The target is subunit 2 of the origin of replication complex (ORC2) from Arabidopsis thaliana. The site is an exposed β-strand edge and the helices and loops around it, and the binder is a nanobody.

Target sequence: MEDIENIEEDEYGFSRNYFLAKELGGASKRSAHKLSDIHIVDEQELRETASTIEMKHSKEISELMSDYKTMYSKWVFELRCGFGLLMYGFGSKKALVEDFASASLTDYSVVVINGYLPSVNLKQVLLALAELLSELLKCKRKSSGSLSKGQETFPSRSMDDILSFLHGPQSGDKDCFICVVVHNIDGPALRDPESQQTLARLSSCSHIRLVASIDHVNAPLLWDKKMVHKQFNWLWHHVPTFAPYNVEGVFFPLVLAQGSTAQTAKTAAIVLQSLTPNGQNVFKILAEYQLSHPDEDGMPTDDLYSASRERFFVSSQVTLNSHLTEFKDHELVKTKRNSDGQECLNIPLTSDAIRQLLLDLNQ

Starting nanobody: QVQLQESGGGLVQPGGSLRLSCAASGFTFSYYQMYWVRQAPEKGLEWVSTIGVGGGSTTYKDSVKGRFTVSRDNAKNTLYLQMNSLKPEDAAQYYCARGYVHESGFHIMTQAPSMMDVRGQGTQVTVSS

Computed backbone of the complex, before any changes:
């Protein structure tokens, strides 16, 4: 029996899980009684509170950001030594990490993964990394060998094949790496074990370095001992910013917030307006179908794919599934099987709420 | 549609100054790291400068440090390059470029122009005695 939530005392001496839980307020010496004292706020209240903090303490926050800038050279050194950097602390770390990358990693190529987005597709990230690595290595190659190696890093058939290419023979230059920044490595599209294993394998490539942020108190539960100690090799950096989650907060509920189990049209519209236009159009197809067929259990998934592909809103089943995963993570849709055994999708809103939502999307 | 339109180029004497502008439309400008690149006759694209999304982080090719200043105005969707103390070697067609943001939830920051979104006509800078 595997207990993936079991945060045992790690015998390797890394107390980051324990330390992180204390820093995020999730597991201090407080009992369950003290946890019940924690106010659980809705998403709207958290956004308002974060905005208020920014207004009241802007000078102190600006000084704090300046202090973090003095650490950038140390972070570059740590990356060159082969460590991954893990950023934690209250507030959005997106601007801080992007400023670090753009200010201090200018000699490197940087791939920034927006882990808070449901549309994240690690295979596409790996393909882009393979292209970047091939370009990086081209200037080291002799003329006769370049045709057989650099000619095609075409989309491979599997992620294992792409990862094997990334692990292949490399230059001995330790300063020759691609940095991968992962905003919210604990994000909804990345939480599954397969995605985390892929990121861990990527982190172990000799020419790859990871910088990541987390916001969930349970983020360390994503990793087993091998991932932490042999692959990610995290150095933990406490970097509270107190910055509002203006972008990632719409997609990725704050650590302390319990998401509403009942969506209103207004809350749903906020989430949808932050999606790509294609994601919005996929949702519109489902919404219009549901309004037209009020006596059905929802729209069959195959029909949604066909309609979305016909209108060029998705290019593949994988793209559709990415949108559906985001919708489900925000409770915008639910799945069930109809009497014929087909998987169907349902928006758990009233018809009036769906009509208002479509008006707010306005195409 | 995504558009980048460069302007402000011209003829200057060595030691002179120019200010280039890049007007952006069709996308959310403040989400993108921006670049200046240039192409001299018979040469490939060469990275000149990078500016981060907030405008506070800037980097420059060594040969232009201290002479060029990149800036952006996110409210006006405009990128700028102030070029002072121009040299004949700075003569080139100048382009602004957008960092790539992929629909699969990632983007790339690089000094390799082949990995940048260069799409405008560019603006010519000529330095002559």
């Amino acid at each position: 029996m595997e207990d993936i939530e079991n945060i045992e005392e790690d015998e390797y001496g890394f107390s980051r899980n324990y330390f992180l839980a204390k820093e995020l307020g999730g597991a201090s010496k407080r009992s369950a009684h003290k946890l019940s004292d924690i106010h659980i706020v809705d998403e709207q209240e958290l956004r308002e509170t974060a905005s208020t903090i920014e207004m009241k303490h802007s000078k102190e926050i600006s000084e704090l950001m300046s202090d973090y800038k003095t650490m950038y050279s140390k972070w570059v050194f740590e990356l060159r030594c082969g460590f991954g950097l893990l950023m934690y602390g209250f507030g959005s770390k997106k601007a801080l990490v992007e400023d670090f990358a753009s200010a201090s990693l200018t000699d490197y190529s940087v791939v920034v993964i927006n882990g808070y987005l449901p549309s994240v597709n690690l295979k596409q990230v790996l393909l882009a990394l393979a292209e970047l690595l091939s370009e990086l290595l081209k200037c080291k190659r002799k003329s006769s060998g370049s045709l057989s190696k650099g000619q095609e890093t075409f989309p491979s058939r599997s992620m294992d094949d792409i990862l094997s290419f990334l692990h292949g023979p490399q230059s001995g230059d330790k300063d020759c790496f691609i940095c991968v920044v992962v905003h919210n490595i604990d994000g909804p599209a990345l939480r599954d074990p397969e995605s985390q294993q892929t990121l861990a394998r990527l982190s172990s490539c000799s020419h790859i370095r990871l910088v990541a942020s987390i916001d969930h108190v349970n983020a360390p539960l994503l990793w087993d001992k091998k991932m932490v100690h042999k692959q990610f090799n995290w150095l933990w950096h406490h970097v509270p910013t107190f910055a509002p989650y203006n972008v990632e907060g719409v997609f990725f509920p704050l650590v302390l917030a319990q998401g509403s189990t009942a969506q209103t049209a207004k809350t749903a519209a906020i989430v949808l307006q932050s999606l790509t236009p294609n994601g919005q159009n996929v949702f519109k197809i489902l919404a219009e179908y549901q309004l037209s067929h009020p006596d059905e259990d929802g729209m069959p998934t195959d029909d949604l794919y066909s309609a979305s592909r016909e209108r060029f809103f998705v290019s593949s089943q994988v793209t559709l599934n990415s949108h559906l995963t985001e919708f489900k993570d925000h409770e915008l849709v639910k799945t069930k099987r109809n009497s014929d055994g087909q998987e169907c999708l349902n928006i758990p809103l009233t018809s009036d709420a769906i009509r208002q939502l479509l008006l707010d999307l306005n195409q | 549609q995504v558009q980048l339109q460069e302007s402000g180029g011209g003829l200057v004497q060595p030691g002179g100054s120019l200010r280039l502008s890049c007007a952006a439309s069709g996308f959310t400008f403040s989400y993108y790291q921006m670049y200046w690149v240039r192409q001299a006759p018979e040469k490939g694209l060469e990275w000149v400068s990078t500016i981060g999304v907030g405008g506070g982080s800037t980097t420059y090719k060594d040969s232009v440090k201290g002479r060029f200043t990149v800036s952006r105005d996110n409210a006006k969707n405009t990128l700028y390059l102030q070029m002072n103390s121009l040299k004949p070697e700075d003569a080139a067609q100048y382009y602004c470029a957008r960092g790539y943001v992929h629909e699969s939830g990632f983007h790339i920051m690089t000094q390799a122009p082949s990995m940048m979104d260069v799409r405008g006509q560019g603006t010519q800078v000529t330095v002559s005695s």

None of these nanobodies has been made or assayed; all structures and effects on binding are predictions. Residues are numbered sequentially along each chain, not by an antibody scheme.

In the starting design, the nanobody's CDR3 loop lies along the strand, where its Gly105, His107 and Met109 form backbone hydrogen bonds with target Asn114, Val112 and Val110, respectively. Binder Phe106 sits between strand and helix, while CDR2 meets target Ser102, Ala103 and Thr106.

## Ser104His

What does Ser104His do in CDR3? Predicted binding is about the same, so the starting design remains the best so far.

Both residues make a backbone hydrogen bond with target Asn121 and rest against Gln124. Histidine also leans on Asn121, and the pose shifts, with binder Tyr100 now meeting target Glu131. The extra contacts bring no clear benefit.

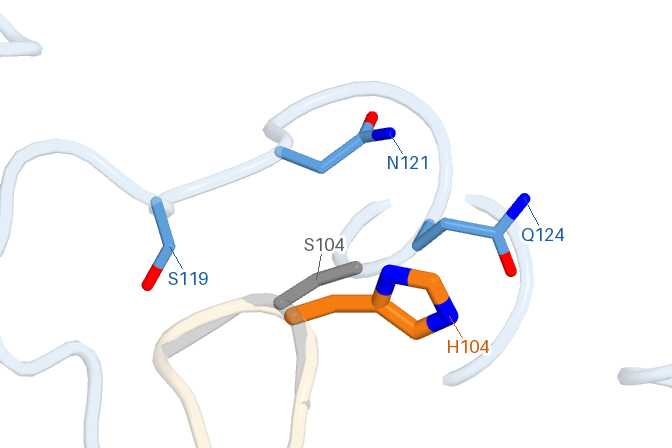
Ser104His, with the old side chain in gray, the new one in orange, and target Ser119, Asn121 and Gln124 in blue. Each close-up shows one of several predicted models, with close polar atoms joined by dashes; the description keeps to bonds found in a majority of the models.

## Val53Thr

How does Val53Thr in CDR2 compare with the start? Predicted binding is slightly stronger, and the mutation is carried forward.

Valine only grazes target Glu98, and threonine has no lasting contact with the target. A polar group of similar size may be more comfortable near an acidic surface, but the contacts do not explain the gain.

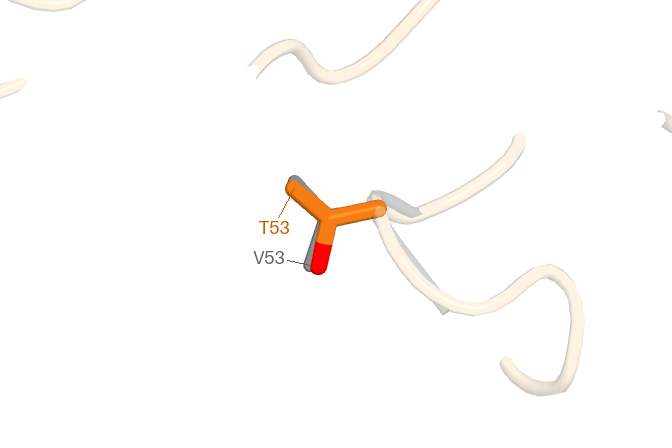
Val53Thr, with the old binder laid onto the new pose and no target residue close enough to draw.

## Met115Tyr

What follows when Met115Tyr puts an aromatic ring into CDR3? The mutant has weaker predicted binding than the best design so far and is set aside.

Methionine lies against target Leu132, whereas the tyrosine mutant cannot be placed reliably. A rigid ring with a polar tip may fit this spot less well than a flexible, nonpolar chain.

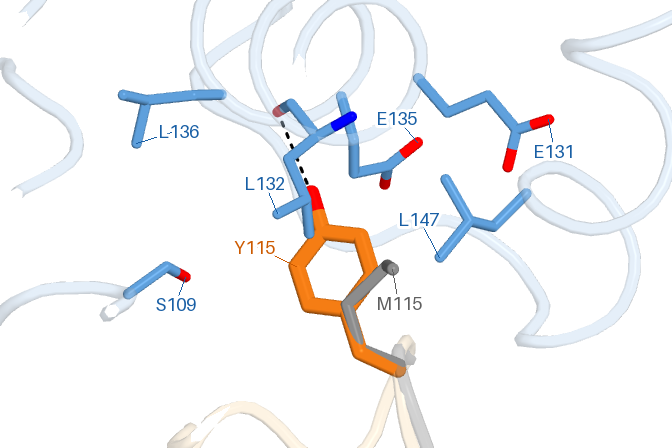
Met115Tyr, with the old binder laid onto the new pose, near target Glu131, Leu132 and Glu135.

## Thr110Asn

Does Thr110Asn, an exchange of small polar residues in CDR3, matter? It weakens predicted binding, so threonine stays.

Threonine hydrogen-bonds to target Ser109; with asparagine, the pose is uncertain. Asparagine can form hydrogen bonds too, but it lacks the β-branching that may keep this stretch extended along the target strand.

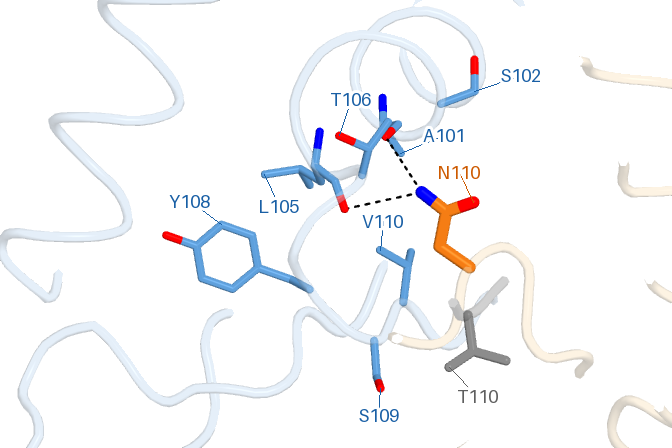
Thr110Asn among target residues including Thr106, Tyr108, Ser109 and Val110.

## Ile108Met

What is the effect of Ile108Met, in the same stretch? Predicted binding is weaker, and isoleucine is retained.

In the best design so far, Ile108 only brushes target Val110, Val111, Ala128 and Leu132, yet methionine leaves no dependable pose. Isoleucine's branched shape may matter more than its light contacts suggest.

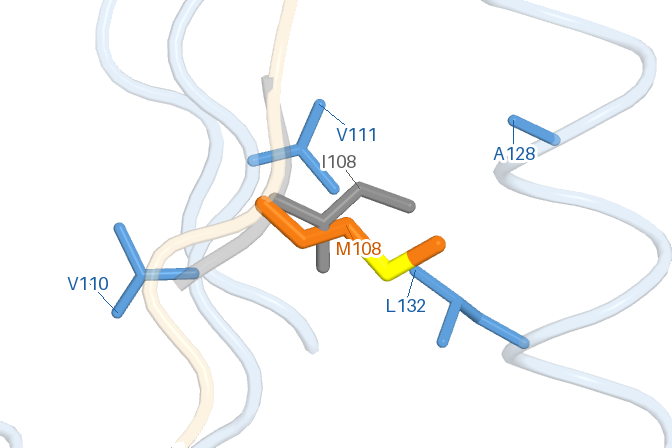
Ile108Met beside target Val110, Val111, Ala128 and Leu132.

## Met115Trp

How does Met115Trp fare in CDR3? Predicted binding is much stronger, and this mutant, which also carries Val53Thr, becomes the best design so far.

Where methionine rests on target Leu132, tryptophan spreads along the helix over Ala128, Glu131, Leu132 and Glu135, and hydrogen-bonds to Glu135. Binder Gln111 stops packing against target Thr106. The indole's broad face and NH donor probably suit this mixed nonpolar and acidic patch. Given the tyrosine result, an aromatic ring alone seems insufficient.

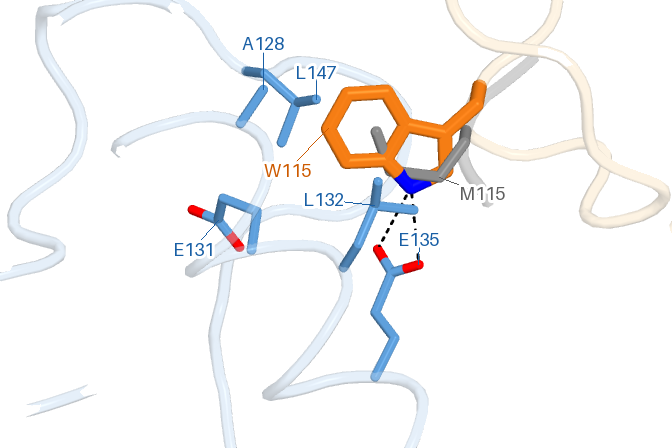
Met115Trp with target Ala128, Glu131, Leu132, Glu135 and Leu147.

## Trp115Lys

What if Trp115Lys offers those target glutamates a positive charge? Predicted binding is far weaker, and tryptophan is kept.

Lysine gives up the helix contacts and merely skims target Ser109. The pose shifts: binder Ser57, Thr59 and Lys65 gain contacts with target Glu98, Ser102 and Asp99, while binder His102, Thr110 and Gln111 lose theirs with target Gln124, Ser109 and Thr106. This suggests that tryptophan helps seat the whole loop.

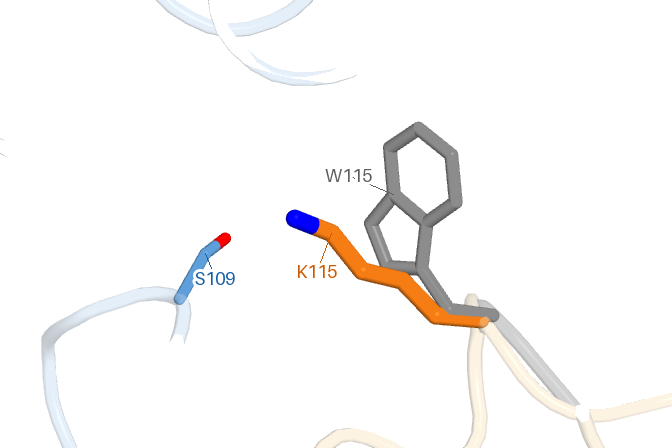
Trp115Lys, with the old binder laid onto the new pose, near target Ser109.

## Met116Ile

What happens next door with Met116Ile? The mutant's predicted binding is much weaker, so methionine remains.

Met116 has no consistent contact with the target, yet the isoleucine mutant finds no convincing placement. Contacts cannot account for this; branching beside binder Trp115 might disturb the shape of CDR3.

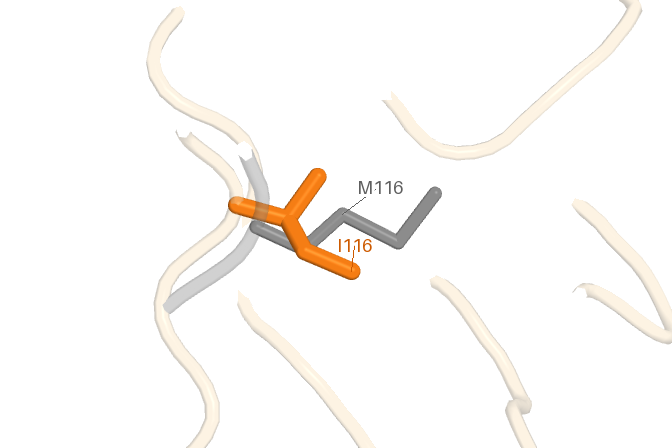
Met116Ile, with the old binder laid onto the new pose and no target residue within drawing distance.

## Gln111Arg

How does Gln111Arg in CDR3 affect the design? Predicted binding is essentially unchanged, and the mutation is not adopted.

Arginine keeps glutamine's hydrogen bond to the backbone of target Thr106, adds further hydrogen bonding and packing there, and forms a salt bridge with Asp107. Binder Gln33, Ser57 and His102 also gain hydrogen bonds to target Ser102, Asp99 and Gln124. Polar groups must shed water to pair up, a cost that may offset these gains.

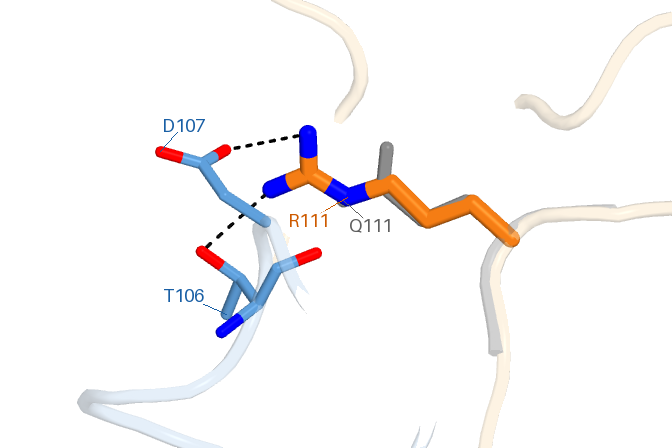
Gln111Arg, with the old binder laid onto the new pose, beside target Thr106 and Asp107.

## Trp115Arg

Where does Trp115Arg stand against the best design so far? Its predicted binding is far weaker, and tryptophan stays.

Arginine forms a salt bridge with target Glu135 but loses tryptophan's packing along the helix. Binder Ile108, Thr110 and Gln111 lose contacts with target Leu132, Ser109 and Thr106, although binder Tyr31, Thr53 and Ser57 pick up target Phe251, Lys94 and Asp99. Charge pairing apparently cannot replace a broad ring here.

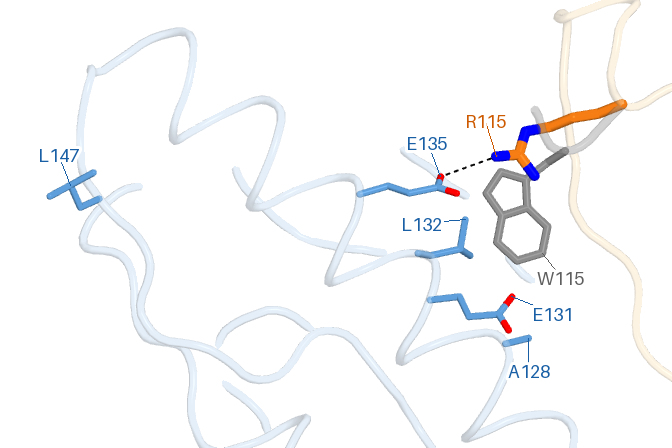
Trp115Arg with target Ala128, Glu131, Leu132, Glu135 and Leu147.

## Thr110Asn alongside Trp115

What does Thr110Asn do now that the binder carries Trp115? It makes predicted binding much weaker and is again dropped.

Here threonine both hydrogen-bonds to target Ser109 and presses against it, while the asparagine mutant again lacks a reliable pose. Tryptophan does not appear to make threonine dispensable.

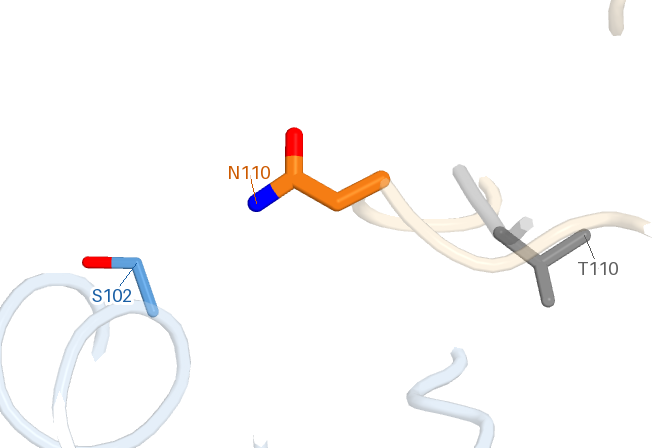
Thr110Asn, with the old binder laid onto the new pose, near target Ser102.

## Gln111Lys

What comes of Gln111Lys? Predicted binding is stronger, and the mutation joins Val53Thr + Met115Trp in the best design so far.

Lysine trades the hydrogen bond to the backbone of target Thr106 for a salt bridge with Asp107, and binder His102 gains a hydrogen bond to target Gln124. Arginine makes both new interactions without a benefit, so they are not the whole explanation. Lysine's smaller charged tip may be easier to accommodate.

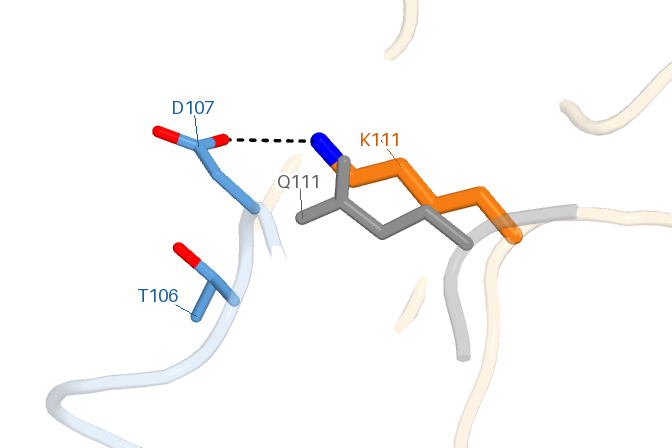
Gln111Lys beside target Thr106 and Asp107.

## Thr110Gln

How does a longer amide perform in Thr110Gln? Much weaker binding is predicted, so threonine is kept.

Threonine's hydrogen bond and packing with target Ser109 give way to an uncertain pose. Taken with asparagine, this points to a preference for a short, branched side chain bearing a hydroxyl.

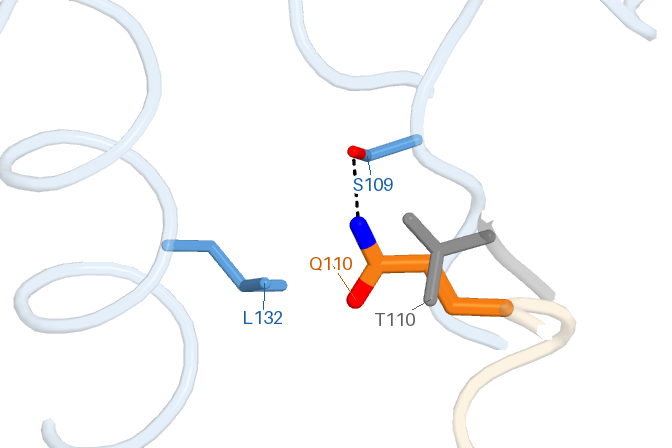
Thr110Gln with target Ser109 and Leu132.

## Glu103Tyr

What results when Glu103Tyr replaces a CDR3 charge with a ring? Predicted binding is far weaker, and glutamate stays.

Glutamate has only a glancing contact with target Ser119, but the tyrosine mutant cannot be positioned with confidence. So faint a contact does not explain the loss; a change in loop conformation is one possibility.

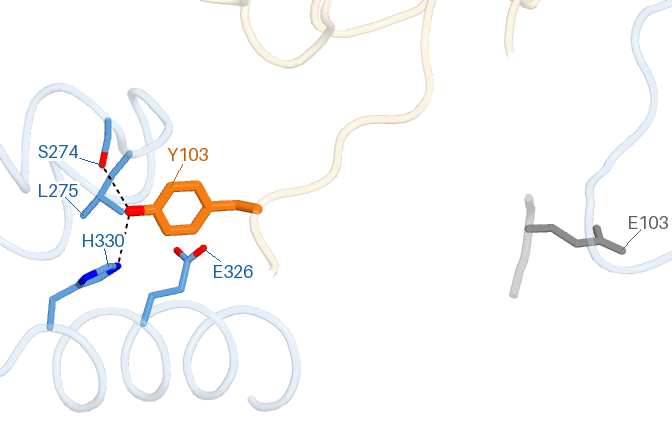
Glu103Tyr, with the old binder laid onto the new pose, near target Ser274, Leu275, Glu326 and His330.

## What the predictions favor

The best design overall is Val53Thr + Gln111Lys + Met115Trp, with much stronger predicted binding than the start and a confidently modelled interface.

Final nanobody: QVQLQESGGGLVQPGGSLRLSCAASGFTFSYYQMYWVRQAPEKGLEWVSTIGTGGGSTTYKDSVKGRFTVSRDNAKNTLYLQMNSLKPEDAAQYYCARGYVHESGFHIMTKAPSWMDVRGQGTQVTVSS

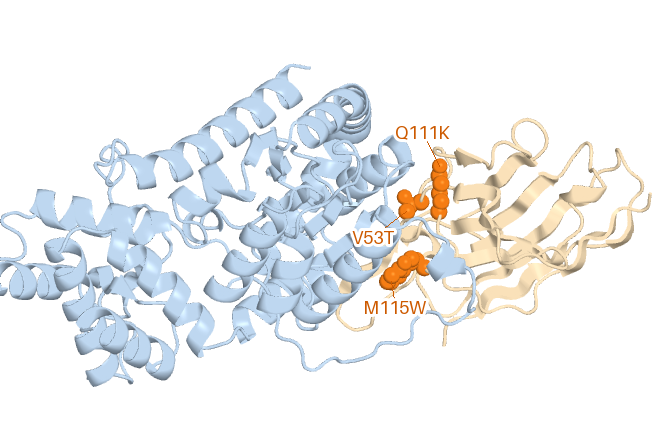
The final complex, with the target pale blue, the binder pale orange and side chains that differ from the start as orange spheres.

The predictions favor a CDR3 that pairs with the target strand through the backbones of binder Gly105, His107 and Met109, with Phe106 nestled among target Val111, Ile113, Gln124, Val125 and Ala128. These binder positions are not varied, so their importance is inferred from contacts alone.

Around that core, the preferred binder residues are tryptophan at 115 to cover the target helix from Ala128 to Glu135, isoleucine at 108 against target Leu132, threonine at 110 against target Ser109, and lysine at 111 opposite target Asp107. Threonine at 53 helps slightly, and position 104 accepts serine or histidine.

The predictions disfavor tyrosine or a positive charge at binder position 115, amides at 110 and methionine at 108. They also disfavor Glu103Tyr and Met116Ile, a reminder that a loop residue with little target contact is not necessarily free to change.